A binder for this site on the SPOR domain-containing protein from Micrococcales faces mixed chemistry: strands that carry hydrophobic and charged side chains close together, bordered by loops with exposed backbone groups. Covering the oily surfaces also takes water away from their polar neighbours. All structures and effects on binding described here are computed, and none has been measured.

Target sequence: MTSIWRLVLAQVRSIGSRNACLRASDLPGGPWTARGQRTYRTGAGGSTSDAITRARAARSVTSVRAYQEVGRADLFIQVVPFASPEDARAGLDELRALPRTMPRSKGLSDVGELRTVSPPAVAGAGHVEAAEQPFVLDGEHARTLTAWCVVGSTVVVAALGGRAGAVRWPQLAEILEAQAAALG

The starting design, a helical minibinder of 64 residues: MSERAKKYIEKMNFDPDKDDVQDFLDSALDKGFSKEEMKQLGDYLAKKSPKNIFFIVEYINIVV

Predicted complex (target, then binder):
């Protein structure tokens, strides 16, 4: 006989913030300075991705931006809910196939290719892909670390940019694990 | 640069010390700016606010 306590625990877990980014204050490895939290309502704006367009047509997409002065670390997370795990995996594949664009700026030079790397382990994720892109910003070597994760029926896209020696995959993996745990 | 993007830039007159880069981009996206127009806004913002370049890159390639 299943205990009432197990049923209560399952309900408590299901009540959490589904399909939403963590707040900056909930991010591990803090403190993080909040730079924005957004919910993109159904039907809001266009996107070049069919996957994002479908998500916005049917479900809310959320994002959080956070910053740390150490390493000039700029974090961006987007949570994209889908109807099923199969749809989320297809959505990840579409997002990975999109061509990458870099803005033009005097301070931005030596832009390298986006290179696929061995993904970190992320507890709670069913599939993870990872890439990094080096460049020079204001005379300093920099890079952006990007990961795409499937968590249930949701895709988490997270990018961590900063000084090349300061931003690291274990840091981003810890953040992704926290985000995955919050989605349940 | 498209005429809509030029007019938006002139109207908003982005101030890197006071204005939020994400709000600037979100408002344009909500108005239906195309990917090319959003990239043009990204170039403008990257010049006006170099400190936000990591975010601008992420926004253009993840959100747009």
């Amino acid at each position: 006989m299943t205990s009432i306590w197990r049923l209560v625990l399952a309900q408590v877990r299901s009540i959490g913030s589904r399909n939403a980014c963590l707040r900056a204050s909930d991010l591990p490895g803090g403190p993080w300075t909040a730079r924005g939290q957004r919910t993109y309502r159904t039907g809001a704006g266009g996107s070049t991705s069919d996957a994002i367009t479908r998500a916005r047509a049917a479900r809310s997409v959320t994002s959080v931006r956070a910053y740390q002065e150490v390493g000039r670390a700029d974090l961006f997370i987007q949570v994209v809910p889908f109807a099923s795990p199969e749809d989320a995996r297809a959505g990840l594949d579409e997002l990975r196939a999109l061509p990458r664009t870099m803005p033009r700026s005097k301070g931005l030079s030596d832009v390298g290719e986006l290179r696929t790397v061995s993904p970190p382990a992320v507890a709670g994720a069913g599939h993870v892909e990872a890439a990094e892109q080096p460049f020079v910003l204001d005379g300093e070597h920099a890079r952006t670390l990007t990961a795409w994760c499937v968590v249930g029926s949701t895709v988490v896209v997270a990018a961590l940019g900063g000084r090349a020696g300061a931003v690291r995959w274990p840091q981003l993996a810890e953040i992704l694990e926290a985000q995955a745990a919050a989605l349940g | 640069m498209s005429e809509r993007a030029k007019k938006y830039i002139e109207k908003m007159n982005f101030d890197p010390d006071k204005d939020d880069v994400q709000d600037f981009l979100d408002s344009a996206l909500d108005k239906g700016f195309s990917k090319e127009e959003m990239k043009q806004l990204g170039d403008y913002l990257a010049k006006k606010s170099p400190k936000n370049i990591f975010f601008i890159v992420e926004y253009i390639n993840i959100v747009v």

The binder's helix 4 lies across the target's strands around F76. Helix 3 meets the target loop from T101 to R104, while acidic residues in and just before helix 2 pair with target R38. Each round mutates the incumbent, the best design so far.

Round 1 makes I60->P in helix 4, and computed binding goes down sharply. The isoleucine rests against target T101, whereas the proline variant cannot be placed reliably on the target. Proline lacks the backbone NH that a helix uses for hydrogen bonding, so it probably distorts this central part of the interface.

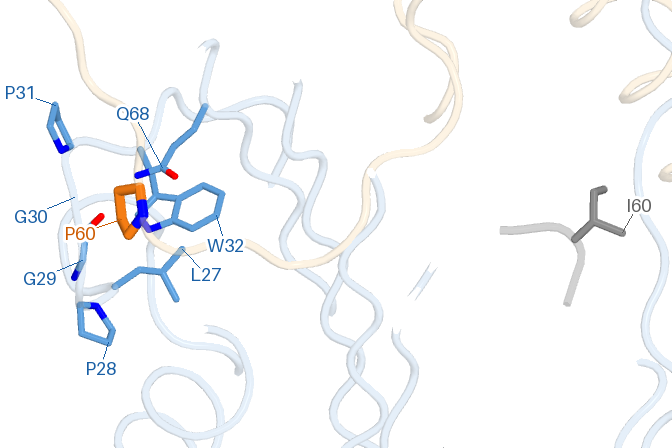
I60->P, with the variant laid onto the earlier pose near target P28, P31 and W32; the old side chain is gray, the new one orange and target residues blue. Throughout, dashed lines are the polar contacts of just the one model drawn; the text follows the consensus of the predictions, so the two can differ.

Round 2 tries L29->N in helix 2, and computed binding stays about level. Leucine only grazes target G45, G46 and R56, and asparagine does much the same while also brushing S47. Neither seems to contribute much, and the incumbent keeps its leucine.

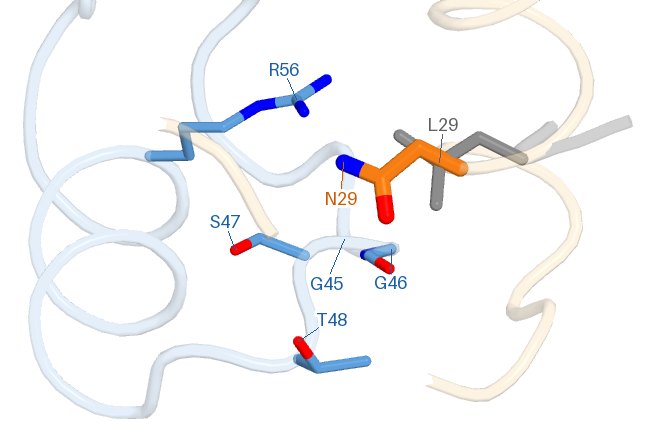
L29->N beside target G45, G46, S47 and R56.

With F55->L in helix 4, round 3 sends computed binding far down. The phenylalanine lies against target R65 and F76, but leucine reaches only R65. Hydrophobic character alone appears insufficient here: a broad, flat ring can meet the arginine and the target's aromatic side chain at once.

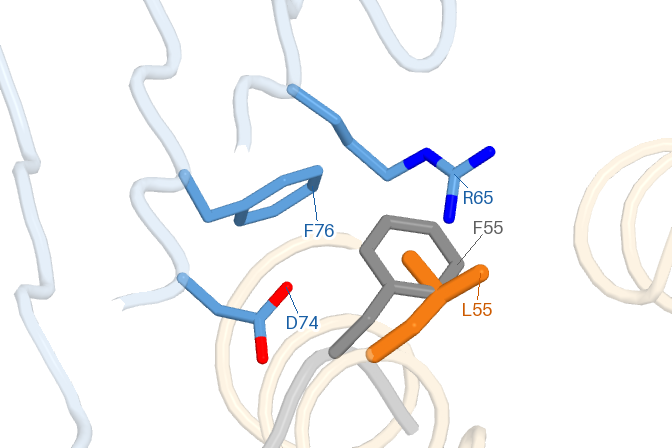
F55->L with target R65, D74 and F76.

In round 4 the mutation is F54->H, also in helix 4, and computed binding goes down. Phenylalanine sits among target D74, F135, L137, A142, G161 and G162. Histidine stays against D74 and G161 and hydrogen-bonds to T144 and the D74 backbone, but loses the rest. The new bonds probably fail to repay the lost hydrophobic contact with F135 and L137, although helix 2 also rearranges its salt bridges to target R38.

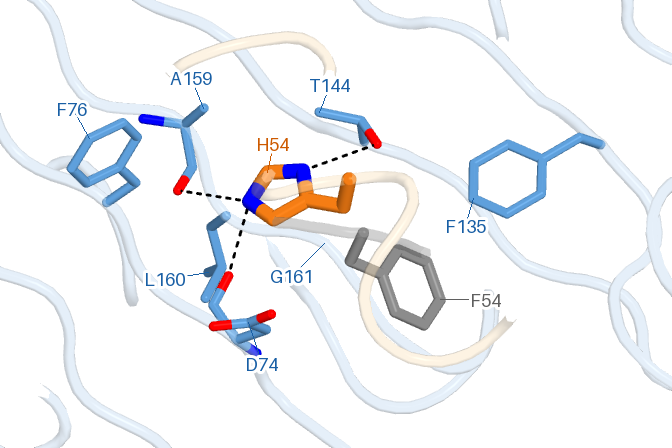
F54->H among target D74, F135, T144 and G161.

Round 5 puts N61->E into helix 4, and computed binding drops steeply. The asparagine fits against target R100 and T101 and hydrogen-bonds to the T101 backbone; with glutamate, no dependable complex emerges. A longer, charged side chain that cannot donate a hydrogen bond may be a poor match for this loop.

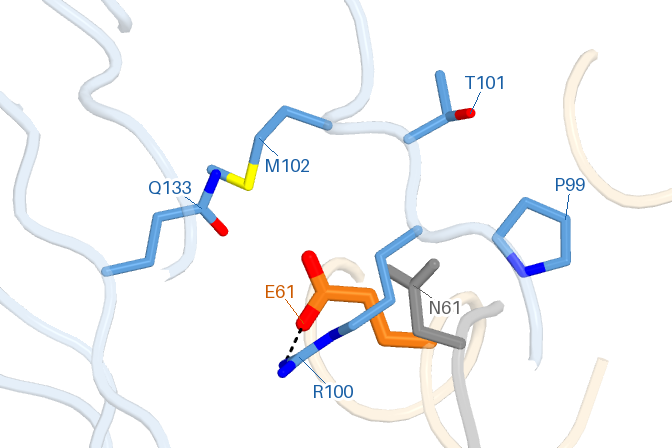
N61->E next to target P99, R100, T101 and M102.

F55->N, in round 6, takes computed binding a long way down. The ring that meets target R65 and F76 gives way to a small polar amide, and the binder's placement becomes uncertain. Together with the leucine result, this suggests that position 55 needs the size and shape of an aromatic ring.

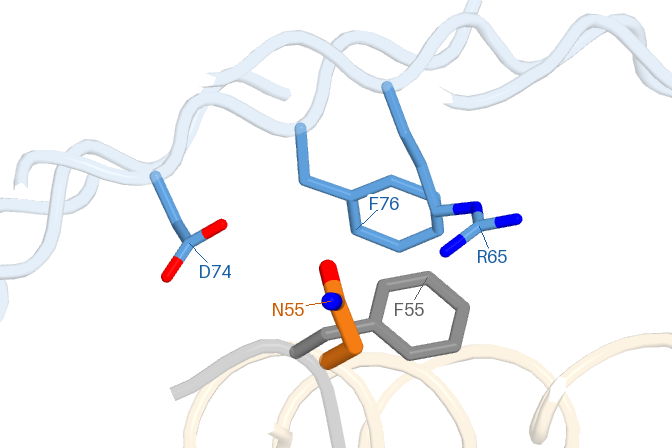
F55->N with target R65, D74 and F76.

Round 7 lengthens an acid in helix 3 with D43->E, and computed binding goes down. Aspartate forms a salt bridge with target R104 and a hydrogen bond to its backbone. Glutamate holds no lasting contact, and the binder shifts, with D30 replacing D20 and D23 at target R38. Since the charge is unchanged, the reach of the side chain is the likely issue.

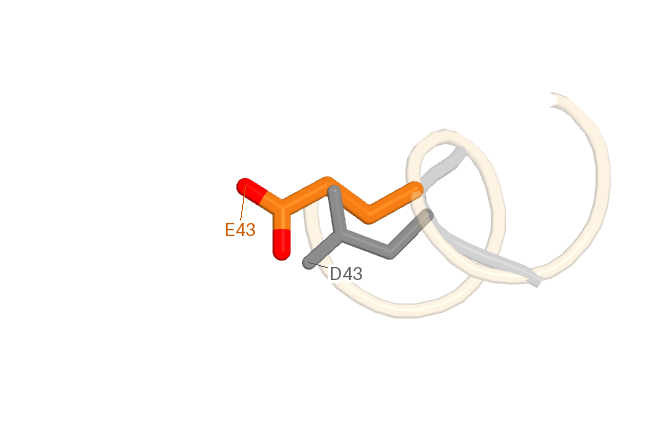
D43->E, with the old binder laid onto the new pose and no target residue near enough to draw.

Round 8 introduces V63->Y at the end of helix 4, and computed binding falls heavily. Valine touches target F76 while its backbone hydrogen-bonds to target S47. The tyrosine variant has no trustworthy bound arrangement, so crowding by the much larger ring is only a plausible explanation.

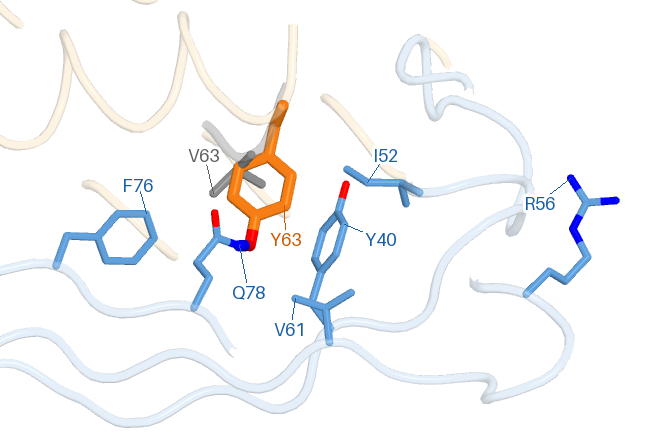
V63->Y amid target Y40, R56, F76 and Q78.

After I56->F in helix 4, computed binding goes down in round 9. Both side chains lean on target P103, so the local contact does not explain the loss. The binder does shift, and its D20 and D23 lose their salt bridges to target R38, perhaps as the price of accommodating the ring.

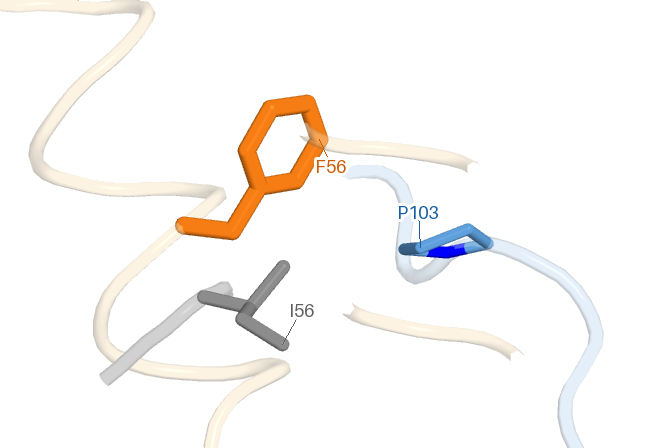
I56->F against target P103.

Round 10 makes E58->F in helix 4, and computed binding goes up. The glutamate lies on target F76 and A159, with its negative charge close to that of target D74. Phenylalanine keeps F76 and A159 and adds close contact with D74, T144 and L160. It likely helps both by removing repulsion and by covering more of the strands, though this mutation cannot separate the two effects. The variant becomes the incumbent.

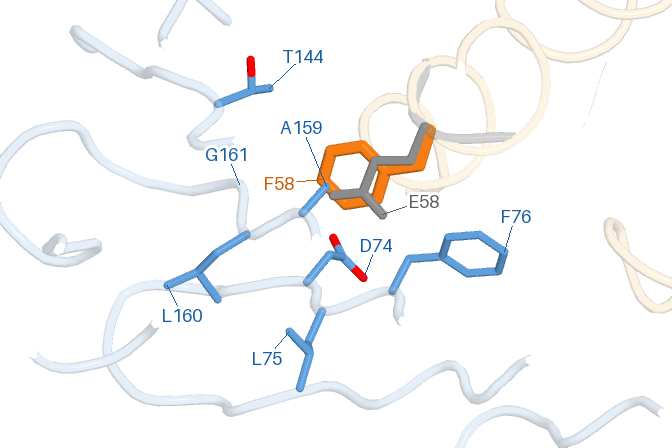
E58->F over target D74, F76, T144, A159 and L160.

On that background, round 11 tries F54->I, and computed binding goes up. Isoleucine retains target D74, F135, L137 and G161 while giving up T144 and G162. Elsewhere, binder Q22 regains a hydrogen bond to target Y40 that lapses in round 10. Unlike histidine, isoleucine preserves the hydrophobic contacts with F135 and L137, and its smaller bulk may fit better beside the binder's F58, one helical turn away. It is untested without F58, and both mutations are carried forward.

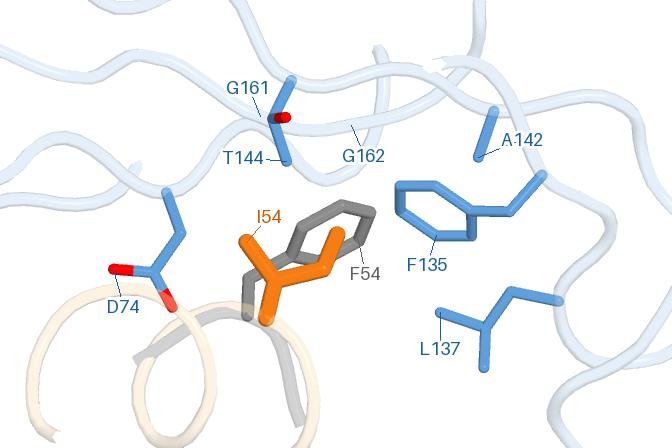
F54->I among target D74, F135, L137 and G161.

Round 12 trims helix 3 with K47->A, leaving computed binding essentially unchanged. Lysine only skims target R104, and alanine has no persistent partner. The side chain looks dispensable, but the mutation is not adopted.

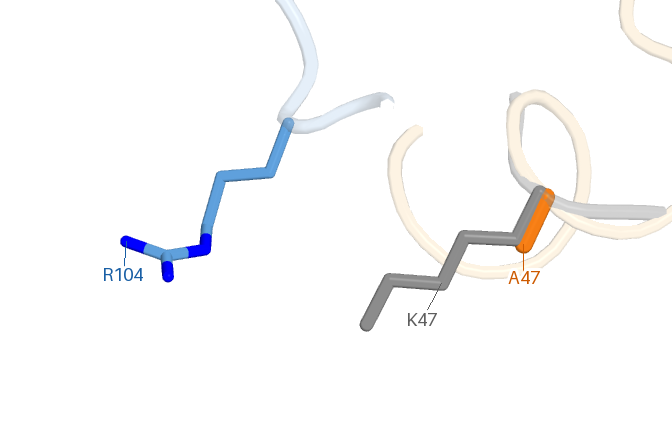
K47->A near target R104.

In round 13, N52->D in the loop before helix 4 makes little difference to computed binding. A hydrogen bond to target R65 becomes a salt bridge. The added attraction may be offset by the cost of taking water from a charged group. The incumbent retains asparagine.

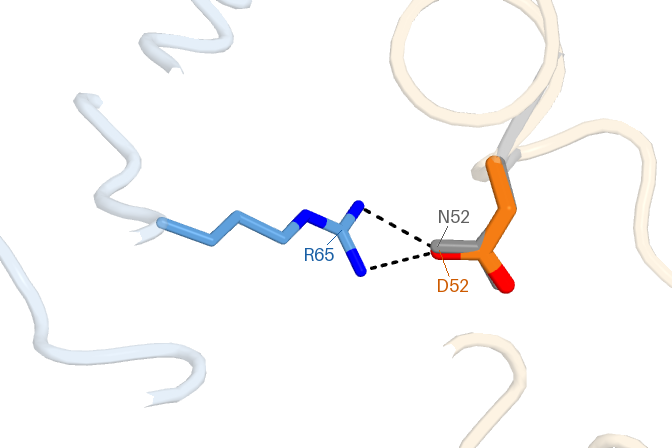
N52->D beside target R65.

Round 14 brings K39->S to helix 3, and computed binding holds roughly steady. Lysine lies against target T101, which the shorter serine scarcely reaches. That contact appears to be worth little, and the incumbent stands.

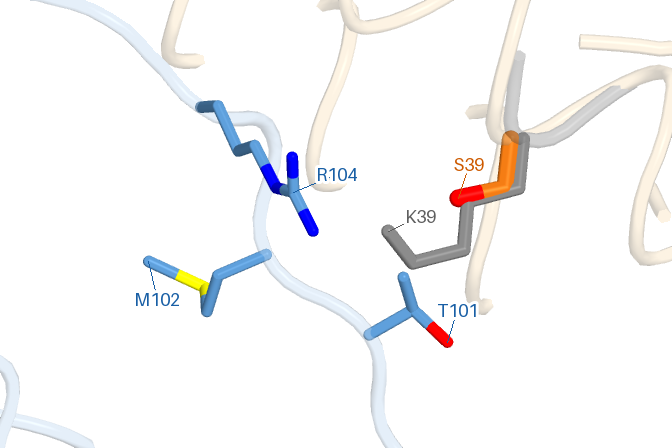
K39->S with target T101, M102 and R104.

Round 15 places Q22->I in helix 2, and computed binding goes down. Glutamine rests along target R38 and hydrogen-bonds to Y40, whereas isoleucine cannot make that bond and merely brushes target R35. Binder D30 again replaces D20 and D23 at R38, and binder I56 leaves target P103. The glutamine may therefore help set the position of the binder as a whole.

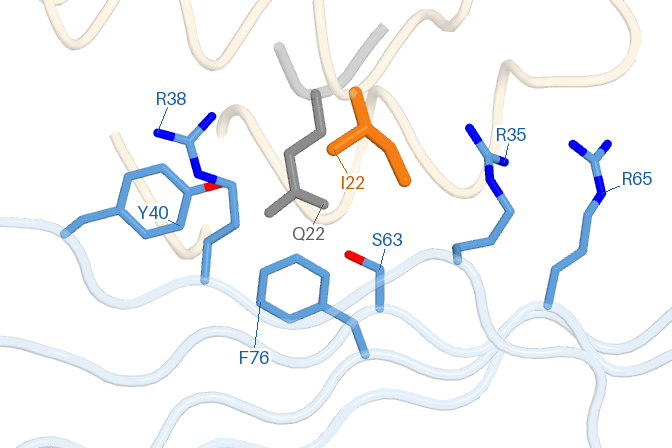
Q22->I near target R35, R38 and Y40.

The best design overall carries E58->F and F54->I. Its computed binding is far above that of the start, and its interface is predicted with confidence.

Final sequence: MSERAKKYIEKMNFDPDKDDVQDFLDSALDKGFSKEEMKQLGDYLAKKSPKNIIFIVFYINIVV

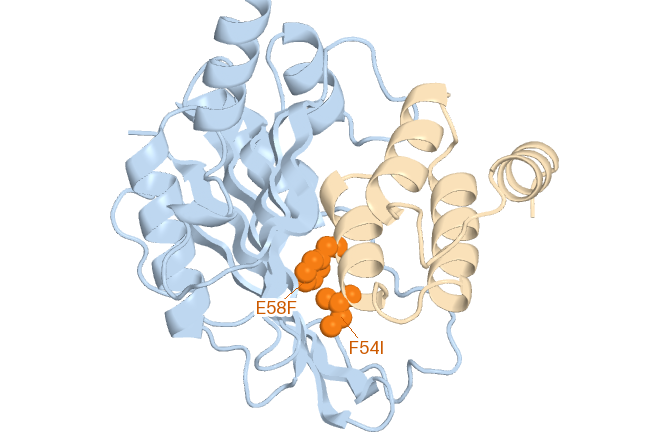
The final complex, with the target pale blue, the binder pale orange and the mutated side chains I54 and F58 as orange spheres.

The predictions favor a binder that lays a hydrophobic face of helix 4 across the target's strands. They prefer phenylalanine over an acid at position 58, beside target D74, and an aromatic ring at 55 against target R65 and F76. Position 54 does best with a nonpolar side chain reaching target F135 and L137, with isoleucine preferred once F58 is present. Around this core, they favor keeping the binder's polar anchors: Q22 at target Y40, the short acid D43 at target R104, and N61 at the target's T101 backbone. The salt bridges from binder D20 and D23 to target R38 also look worth keeping, since several poorer variants lose them, although no mutation tests them directly.

Binder positions 29, 39, 47 and 52 tolerate the substitutions tried, with no clear predicted gain. The changes to avoid are proline at 60, aromatic bulk at 56 or 63, glutamate at 43 or 61, histidine at 54, isoleucine at 22, and loss of the ring at 55.